# Substitutions in an antibody Fv against a bacterial 4-oxalocrotonate tautomerase domain-containing protein

Target sequence: MPILNVELVGRPSGTSGSLARRIADAAAKVLGSPPGRVWVRLRFLPRSKYAECGGNLPREVRPVFVNLLKARLTPQKTIKKEAAAMAKAIAKACGRSADNVHIFYEPPAAGRAAFGGLLMEK

Starting Fv, numbered sequentially along each chain: VH: QVQLQQPGAELVKPGASVKLSCKASGYLDIESDVNWVKQRPGQGLEWIGNIDLEEGKIHYNEKFKNKATLTVDTSSSTAYMQLSSLTSDDSAVYYCANQKETIFYWGQGTLVTVSA VL: DIVMTQAAPSVPVTPGESVSISCRSSKSLVLAGGKNSLYWFLQRPGQSPQLLIYRASRRFSGVPDRFSGSGSGTAFTLRISRVEAEDVGVYYCLQGLQNPYTFGAGTKLELK

All structures and binding effects described here are computed, and none has been measured.

## VL L31W + R55P

In the starting design, our first reference, VL Leu31 in CDR-L1 rests against target Pro58, Glu60 and Val61. VL Arg55 in CDR-L2 forms salt bridges with target Glu60 and Asp99 and hydrogen-bonds to Ser97 and the Glu60 backbone.

The mutant scores below the reference and has no reliable modelled complex. Proline cannot replace arginine's charge or hydrogen bonds, and tryptophan may crowd the leucine site, but their effects cannot be separated.

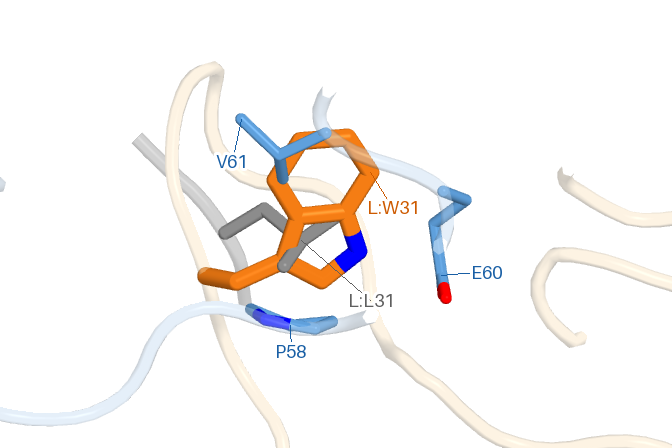
VL L31W beside target Pro58, Glu60 and Val61, with the old side chain gray, the new one orange and target residues blue. Dashes in these pictures mark polar contacts in a single prediction; the text goes by what most predictions agree on, which may be fewer bonds.

## VH D33S

VH Asp33 in CDR-H1 lies against target Arg59 and forms a salt bridge with it.

Serine is predicted to improve binding, and this mutant becomes the reference. VH Ser33 only grazes Arg59, but the backbone of VH Ser32 now hydrogen-bonds to that arginine. VH Glu31 and Glu101 gain hydrogen bonds to target Ser13 and Ser97, respectively, while VH Glu55 loses one to target Arg47. The smaller side chain may let neighboring residues settle more favorably, outweighing the lost salt bridge.

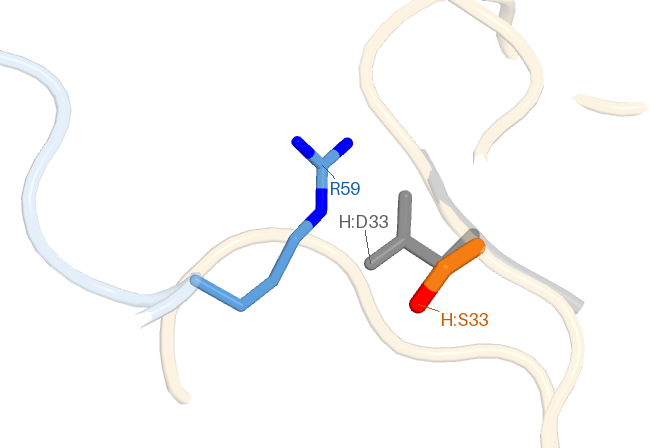
VH D33S with target Arg59.

## VL Y39H + R55Y

VL Tyr39 in CDR-L1 hydrogen-bonds to target Glu60, and VL Arg55 engages target Glu60, Ser97 and Asp99.

This pair ranks far lower than the reference, and its placement on the target is uncertain. Histidine has less reach than tyrosine, and tyrosine lacks arginine's positive charge, so either could leave this acidic patch poorly matched.

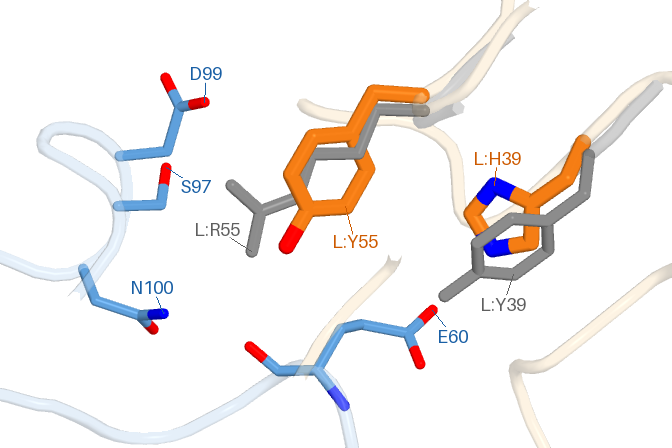
VL R55Y and Y39H with target Glu60, Ser97, Asp99 and Asn100.

## VH S32E

VH Ser32 in CDR-H1 hydrogen-bonds to target Arg59 through its backbone.

With glutamate here, the design scores about level with the reference and is not kept. The backbone bond survives, which probably explains the tolerance, since it needs no particular side chain. Elsewhere, VH Glu55 gains contact with target Ser48, and VH Glu31 loses its salt bridge to target Arg96.

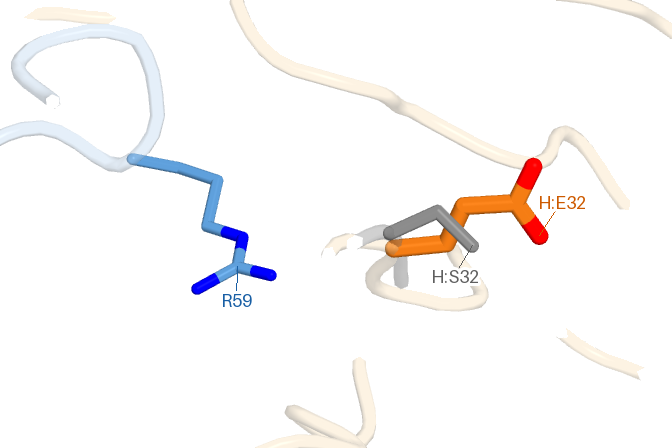
VH S32E with target Arg59.

## VH Q99E

VH Gln99 in CDR-H3 makes only slight contact with target Arg59. Glutamate has nearly the same shape but carries a negative charge.

The substitution is predicted to impair binding severely, and no dependable complex emerges. The contacts do not explain this. One possibility is that the charge is partly buried without a well-placed partner, despite the arginine nearby.

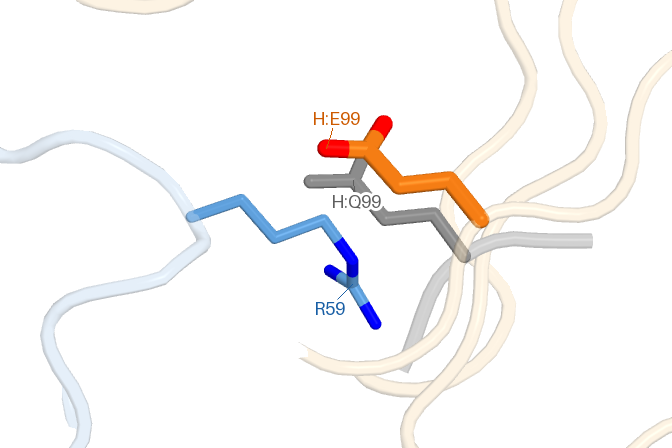
VH Q99E with target Arg59.

## VL L97W + N99D

Both positions lie in CDR-L3. VL Leu97 brushes target Asn56 and Pro58, while VL Asn99 has no consistent contact with the target.

The mutant scores far above the reference and replaces it. VL Trp97 lies against target Asn56 and hydrogen-bonds to it through its own backbone, and VL Asp99 forms a salt bridge with target Arg59. That arginine also gains a hydrogen bond from VH His59, while losing its links to VH Asp52 and the backbones of VH Glu31 and Ser32. A broader packing surface and a new charge partner could both contribute, but neither substitution is tested alone.

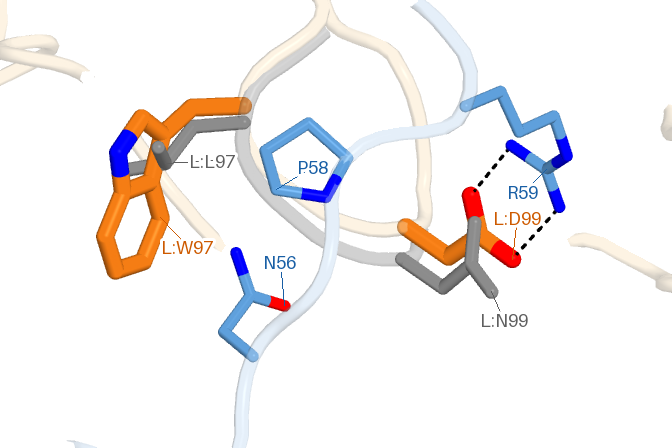
VL L97W and N99D with target Asn56, Pro58 and Arg59.

## VH E54R + VL L31M + Y39F + Y101R

VH Glu54 in CDR-H2 contacts target Gly10 and Arg11 and forms a salt bridge with Arg62. VL Leu31 covers target Pro58 and Glu60, VL Tyr39 hydrogen-bonds to Glu60, and VL Tyr101 in CDR-L3 hydrogen-bonds to target Arg59.

Together these substitutions rank far lower. VH Arg54 keeps a hydrogen bond to the Arg11 backbone but loses the salt bridge, and VL Arg101 brings positive charge close to Arg59. VL Phe39 touches Glu60 but has no hydroxyl to bond with it, while VL Met31 preserves the packing. Adding arginines opposite an arginine-rich surface is a plausible, though not isolated, cause.

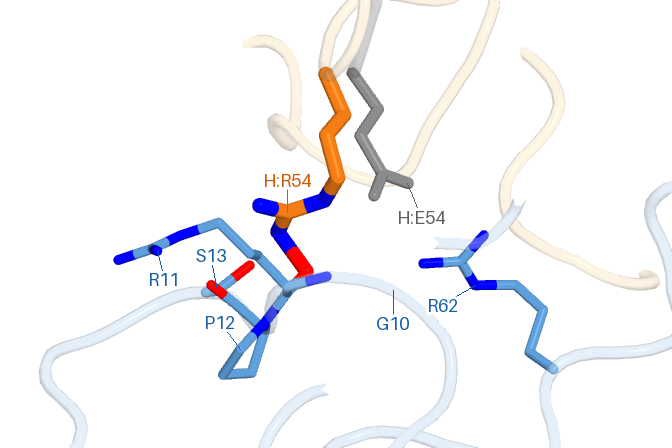
VH E54R with target Gly10, Arg11, Pro12, Ser13 and Arg62.

## VH D29H + VL A32S + G33N + K35L

VH Asp29 in CDR-H1 hydrogen-bonds to target Ser13. In CDR-L1, VL Ala32 grazes target Glu52, VL Gly33 makes no lasting contact, and VL Lys35 lies against target Asp99.

This combination ranks higher and is carried forward as the reference. VL Ser32 hydrogen-bonds to Glu52, VL Asn33 bonds to the backbone of target Asp99, and VL Leu35 maintains the packing there. VH Lys100 also gains a bond to the target Gly95 backbone, and VL Trp97 now reaches target Pro58. VH His29 has no stable contact, and VH Glu31 loses its bonds to Ser13. The new polar contacts may outweigh those losses, although no single substitution can take the credit.

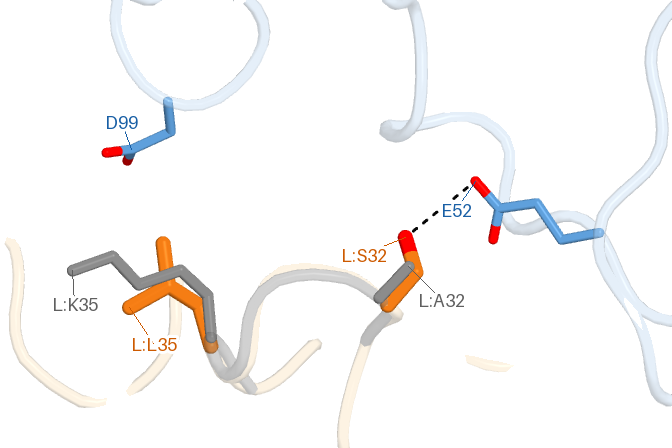
VL K35L and A32S with target Glu52 and Asp99.

## VH E101L + VL L31F + S37A + D99L

VH Glu101 in CDR-H3 sits against target Glu60, Arg96 and Ser97 and hydrogen-bonds to Ser97 and Asn100. In CDR-L1, VL Leu31 covers target Pro58 and Glu60, and VL Ser37 hydrogen-bonds to Glu60. VL Asp99 pairs with target Arg59.

The mutant falls far below the reference, with no trustworthy binding geometry. Nonpolar side chains cannot make the hydrogen bonds and salt bridge of the residues they replace, which probably leaves polar target groups without partners.

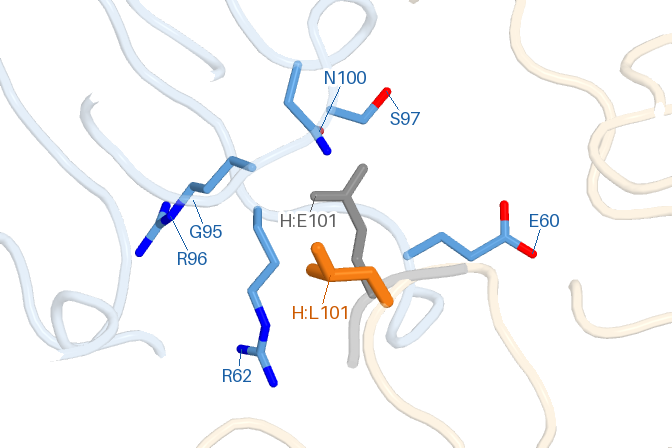
VH E101L with target Glu60, Arg62, Gly95, Arg96, Ser97 and Asn100.

## VL R55E

VL Arg55 bridges the carboxylates of target Glu60 and Asp99 and hydrogen-bonds to target Ser97.

Reversing its charge is predicted to impair binding greatly. VL Glu55 holds no steady contact with the target, and VH Glu101 loses some of its hold on Ser97. This single substitution shows that the position matters in its own right, most likely because the acidic patch needs a positive hydrogen-bond donor.

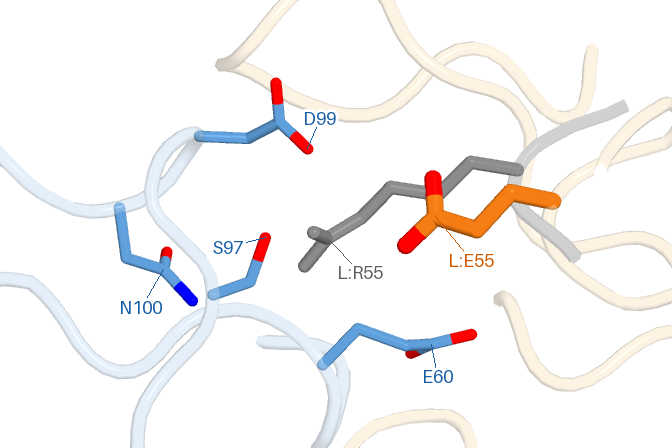
VL R55E with target Glu60, Ser97, Asp99 and Asn100.

## VL S32P + S37V + Y39R + D99N

VL Ser32 hydrogen-bonds to target Glu52, VL Ser37 and Tyr39 both bond to target Glu60, and VL Asp99 pairs with target Arg59.

The resulting design scores far below the reference, and the modelled complex is too uncertain to interpret. Proline and valine remove hydroxyls, and asparagine removes a charge. Arginine could in principle pair with Glu60, but any such benefit is not enough in this combination.

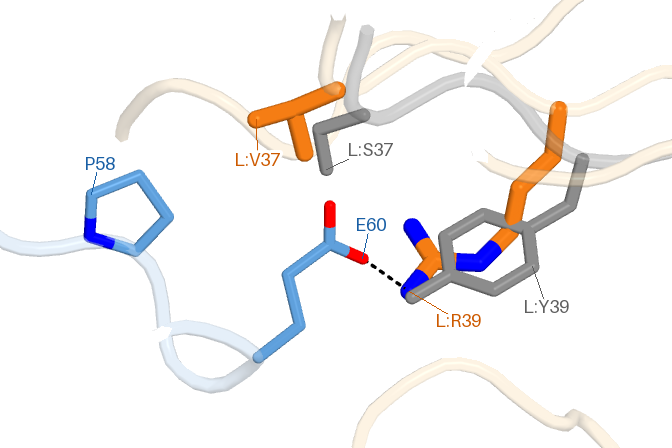
VL S37V and Y39R with target Pro58 and Glu60.

## VH E101D

VH Glu101 hydrogen-bonds to target Ser97 and Asn100 while resting against Glu60 and Arg96. Aspartate keeps the charge but is one methylene shorter.

The mutant ranks far lower. VH Asp101 only skims Glu60, Arg96 and Ser97, and its hydrogen bonds are gone. Charge alone thus seems insufficient: the carboxylate apparently needs the full reach of glutamate.

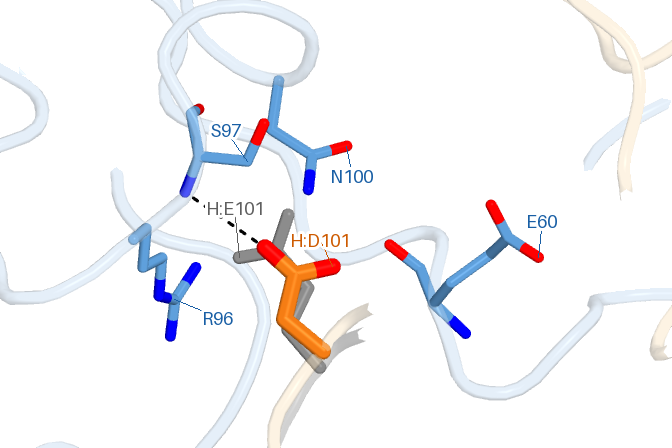
VH E101D with target Glu60, Arg96, Ser97 and Asn100.

## VL R55I + Y101R

VL Arg55 binds target Glu60, Ser97 and Asp99, and VL Tyr101 hydrogen-bonds to target Arg59.

A large impairment of binding is predicted. VL Ile55 scarcely reaches Glu60, and VL Arg101 makes little contact with Arg59. VH Lys100 and Glu101 also lose hydrogen bonds to the target. The result fits a need for arginine at VL position 55, though the lost tyrosine bond may add to the cost.

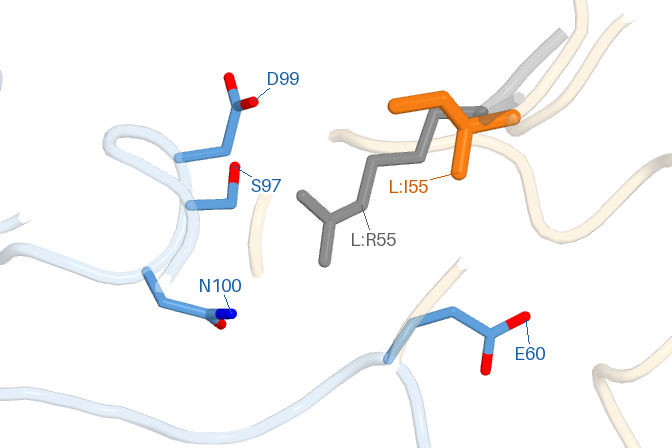
VL R55I with target Glu60, Ser97, Asp99 and Asn100.

## VH L28F + VL L31T + N33S + R58T

VH Leu28 in CDR-H1 has no regular target contact. VL Leu31 covers target Pro58 and Glu60, VL Asn33 bonds to the backbone of target Asp99, and VL Arg58 in CDR-L2 forms a salt bridge with that aspartate.

The mutant scores far below the reference. VH Phe28 likewise makes no steady contact. VL Thr31 retains only Pro58, VL Ser33 grazes target Asp99, and VL Thr58 loses the salt bridge. VL Arg55 also loses its bonds to Glu60, suggesting that the smaller side chains collectively loosen the grip on the acidic patch.

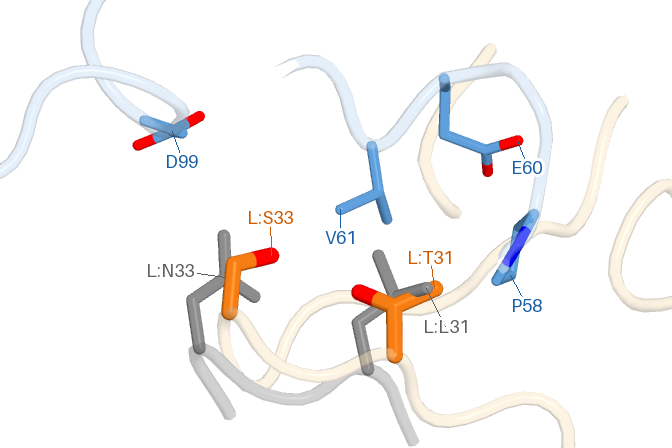
VL L31T and N33S with target Pro58, Glu60, Val61 and Asp99.

## VL G96P + D99V

In CDR-L3, VL Gly96 lightly touches target Pro58, and VL Asp99 forms its salt bridge with target Arg59.

This pair ranks far lower. VL Pro96 still only brushes Pro58, while VL Val99 trades the salt bridge for packing and a backbone hydrogen bond with target Asn56. VH Asp52 takes up Arg59, but VH Glu31 and Glu54 lose their salt bridges to target Arg62, and Glu31 also loses target Arg96. The missing charge, a loop stiffened by proline, or both may shift the Fv.

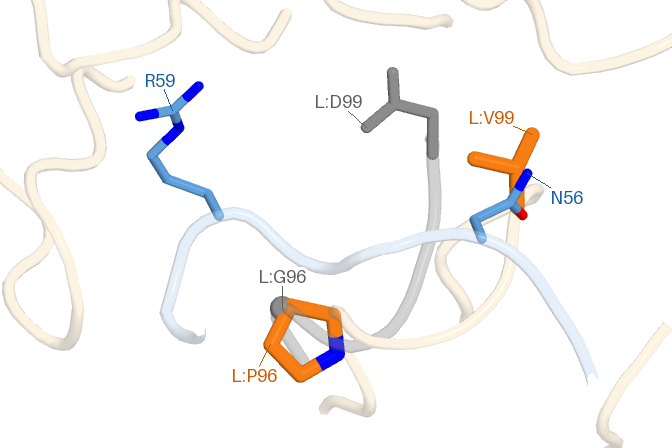
VL D99V and G96P with target Asn56 and Arg59.

## VL L35I

VL Leu35 rests against target Asp99. Isoleucine is the same size but branches closer to the backbone.

The substitution is predicted to impair binding. VL Ile35 still touches target Asp99, while small rearrangements elsewhere include the loss of VL Trp97's contact with target Pro58. The branching may alter the shape of CDR-L1, but the contacts give no clear explanation.

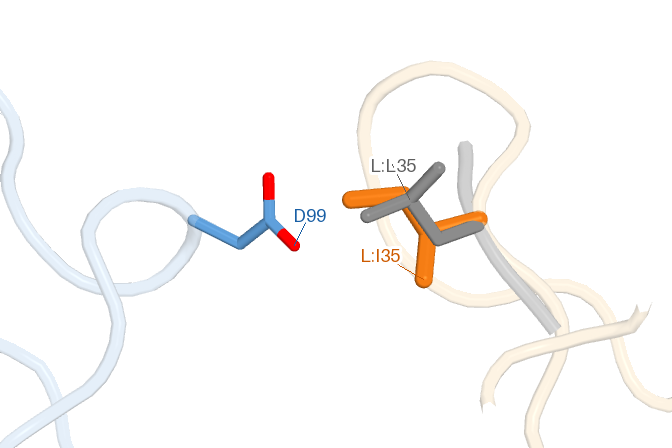
VL L35I with target Asp99.

## VH T102I

VH Thr102 in CDR-H3 lies against target Glu60.

The mutant ranks about the same as the reference, which is retained. VH Ile102 keeps the Glu60 contact, although VH His59 no longer packs against target Arg59. Both residues branch at the β-carbon, so shape may matter more here than the hydroxyl.

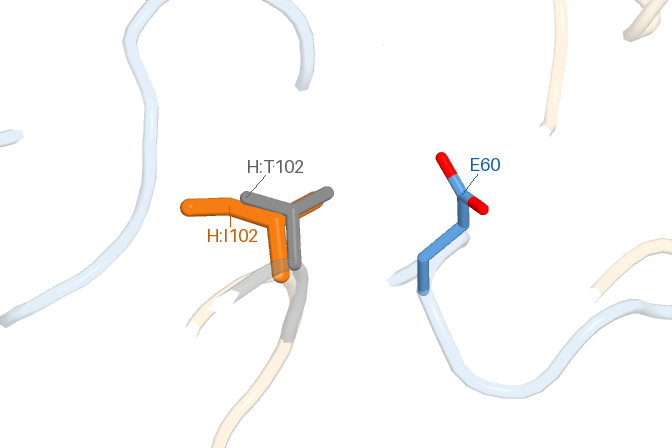
VH T102I with target Glu60.

## The best design and what the target favors

The best design carries VH D29H + D33S and VL A32S + G33N + K35L + L97W + N99D. It ranks far higher than the starting Fv, and its interface is predicted with confidence.

Final sequence: VH: QVQLQQPGAELVKPGASVKLSCKASGYLHIESSVNWVKQRPGQGLEWIGNIDLEEGKIHYNEKFKNKATLTVDTSSSTAYMQLSSLTSDDSAVYYCANQKETIFYWGQGTLVTVSA VL: DIVMTQAAPSVPVTPGESVSISCRSSKSLVLSNGLNSLYWFLQRPGQSPQLLIYRASRRFSGVPDRFSGSGSGTAFTLRISRVEAEDVGVYYCLQGWQDPYTFGAGTKLELK

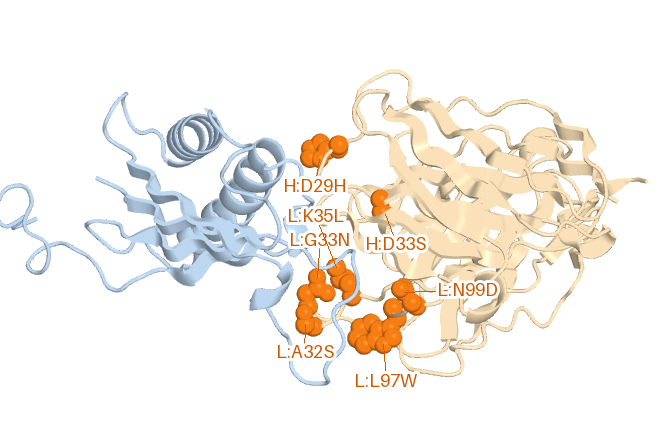
The whole final complex, with the target pale blue, the Fv pale orange and side chains that differ from the start as orange spheres.

The predictions favor a positive charge and hydrogen-bond donors opposite target Glu60 and Asp99. VL Arg55 is central, and every mutant that replaces it scores below its reference. VL Ser37, Tyr39, Asn33 and Arg58 support it, though these are varied only in combinations. Beside this patch, target Ser97 and Asn100 favor a full-length glutamate at VH position 101.

The target's arginines favor acidic or polar partners in particular places: VL Asp99, VL Tyr101 and VH His59 for Arg59, VH Glu31 and Glu54 for Arg62, and Glu31 again for Arg96. More negative charge is not automatically better, since serine outranks aspartate at VH position 33 and glutamine far outranks glutamate at VH position 99.

Around these polar contacts, the best design uses VL Trp97 to cover target Asn56 and Pro58, VL Leu31 to cover Pro58 and Glu60, and VL Ser32 to bond with target Glu52. Leucine is preferred to isoleucine at VL position 35, while VH positions 32 and 102 tolerate the substitutions tried. The predictions argue against shortening VH Glu101, replacing VL Arg55 and, less directly, stripping polar partners from target Arg59 and Glu60 or placing arginines opposite the target's own.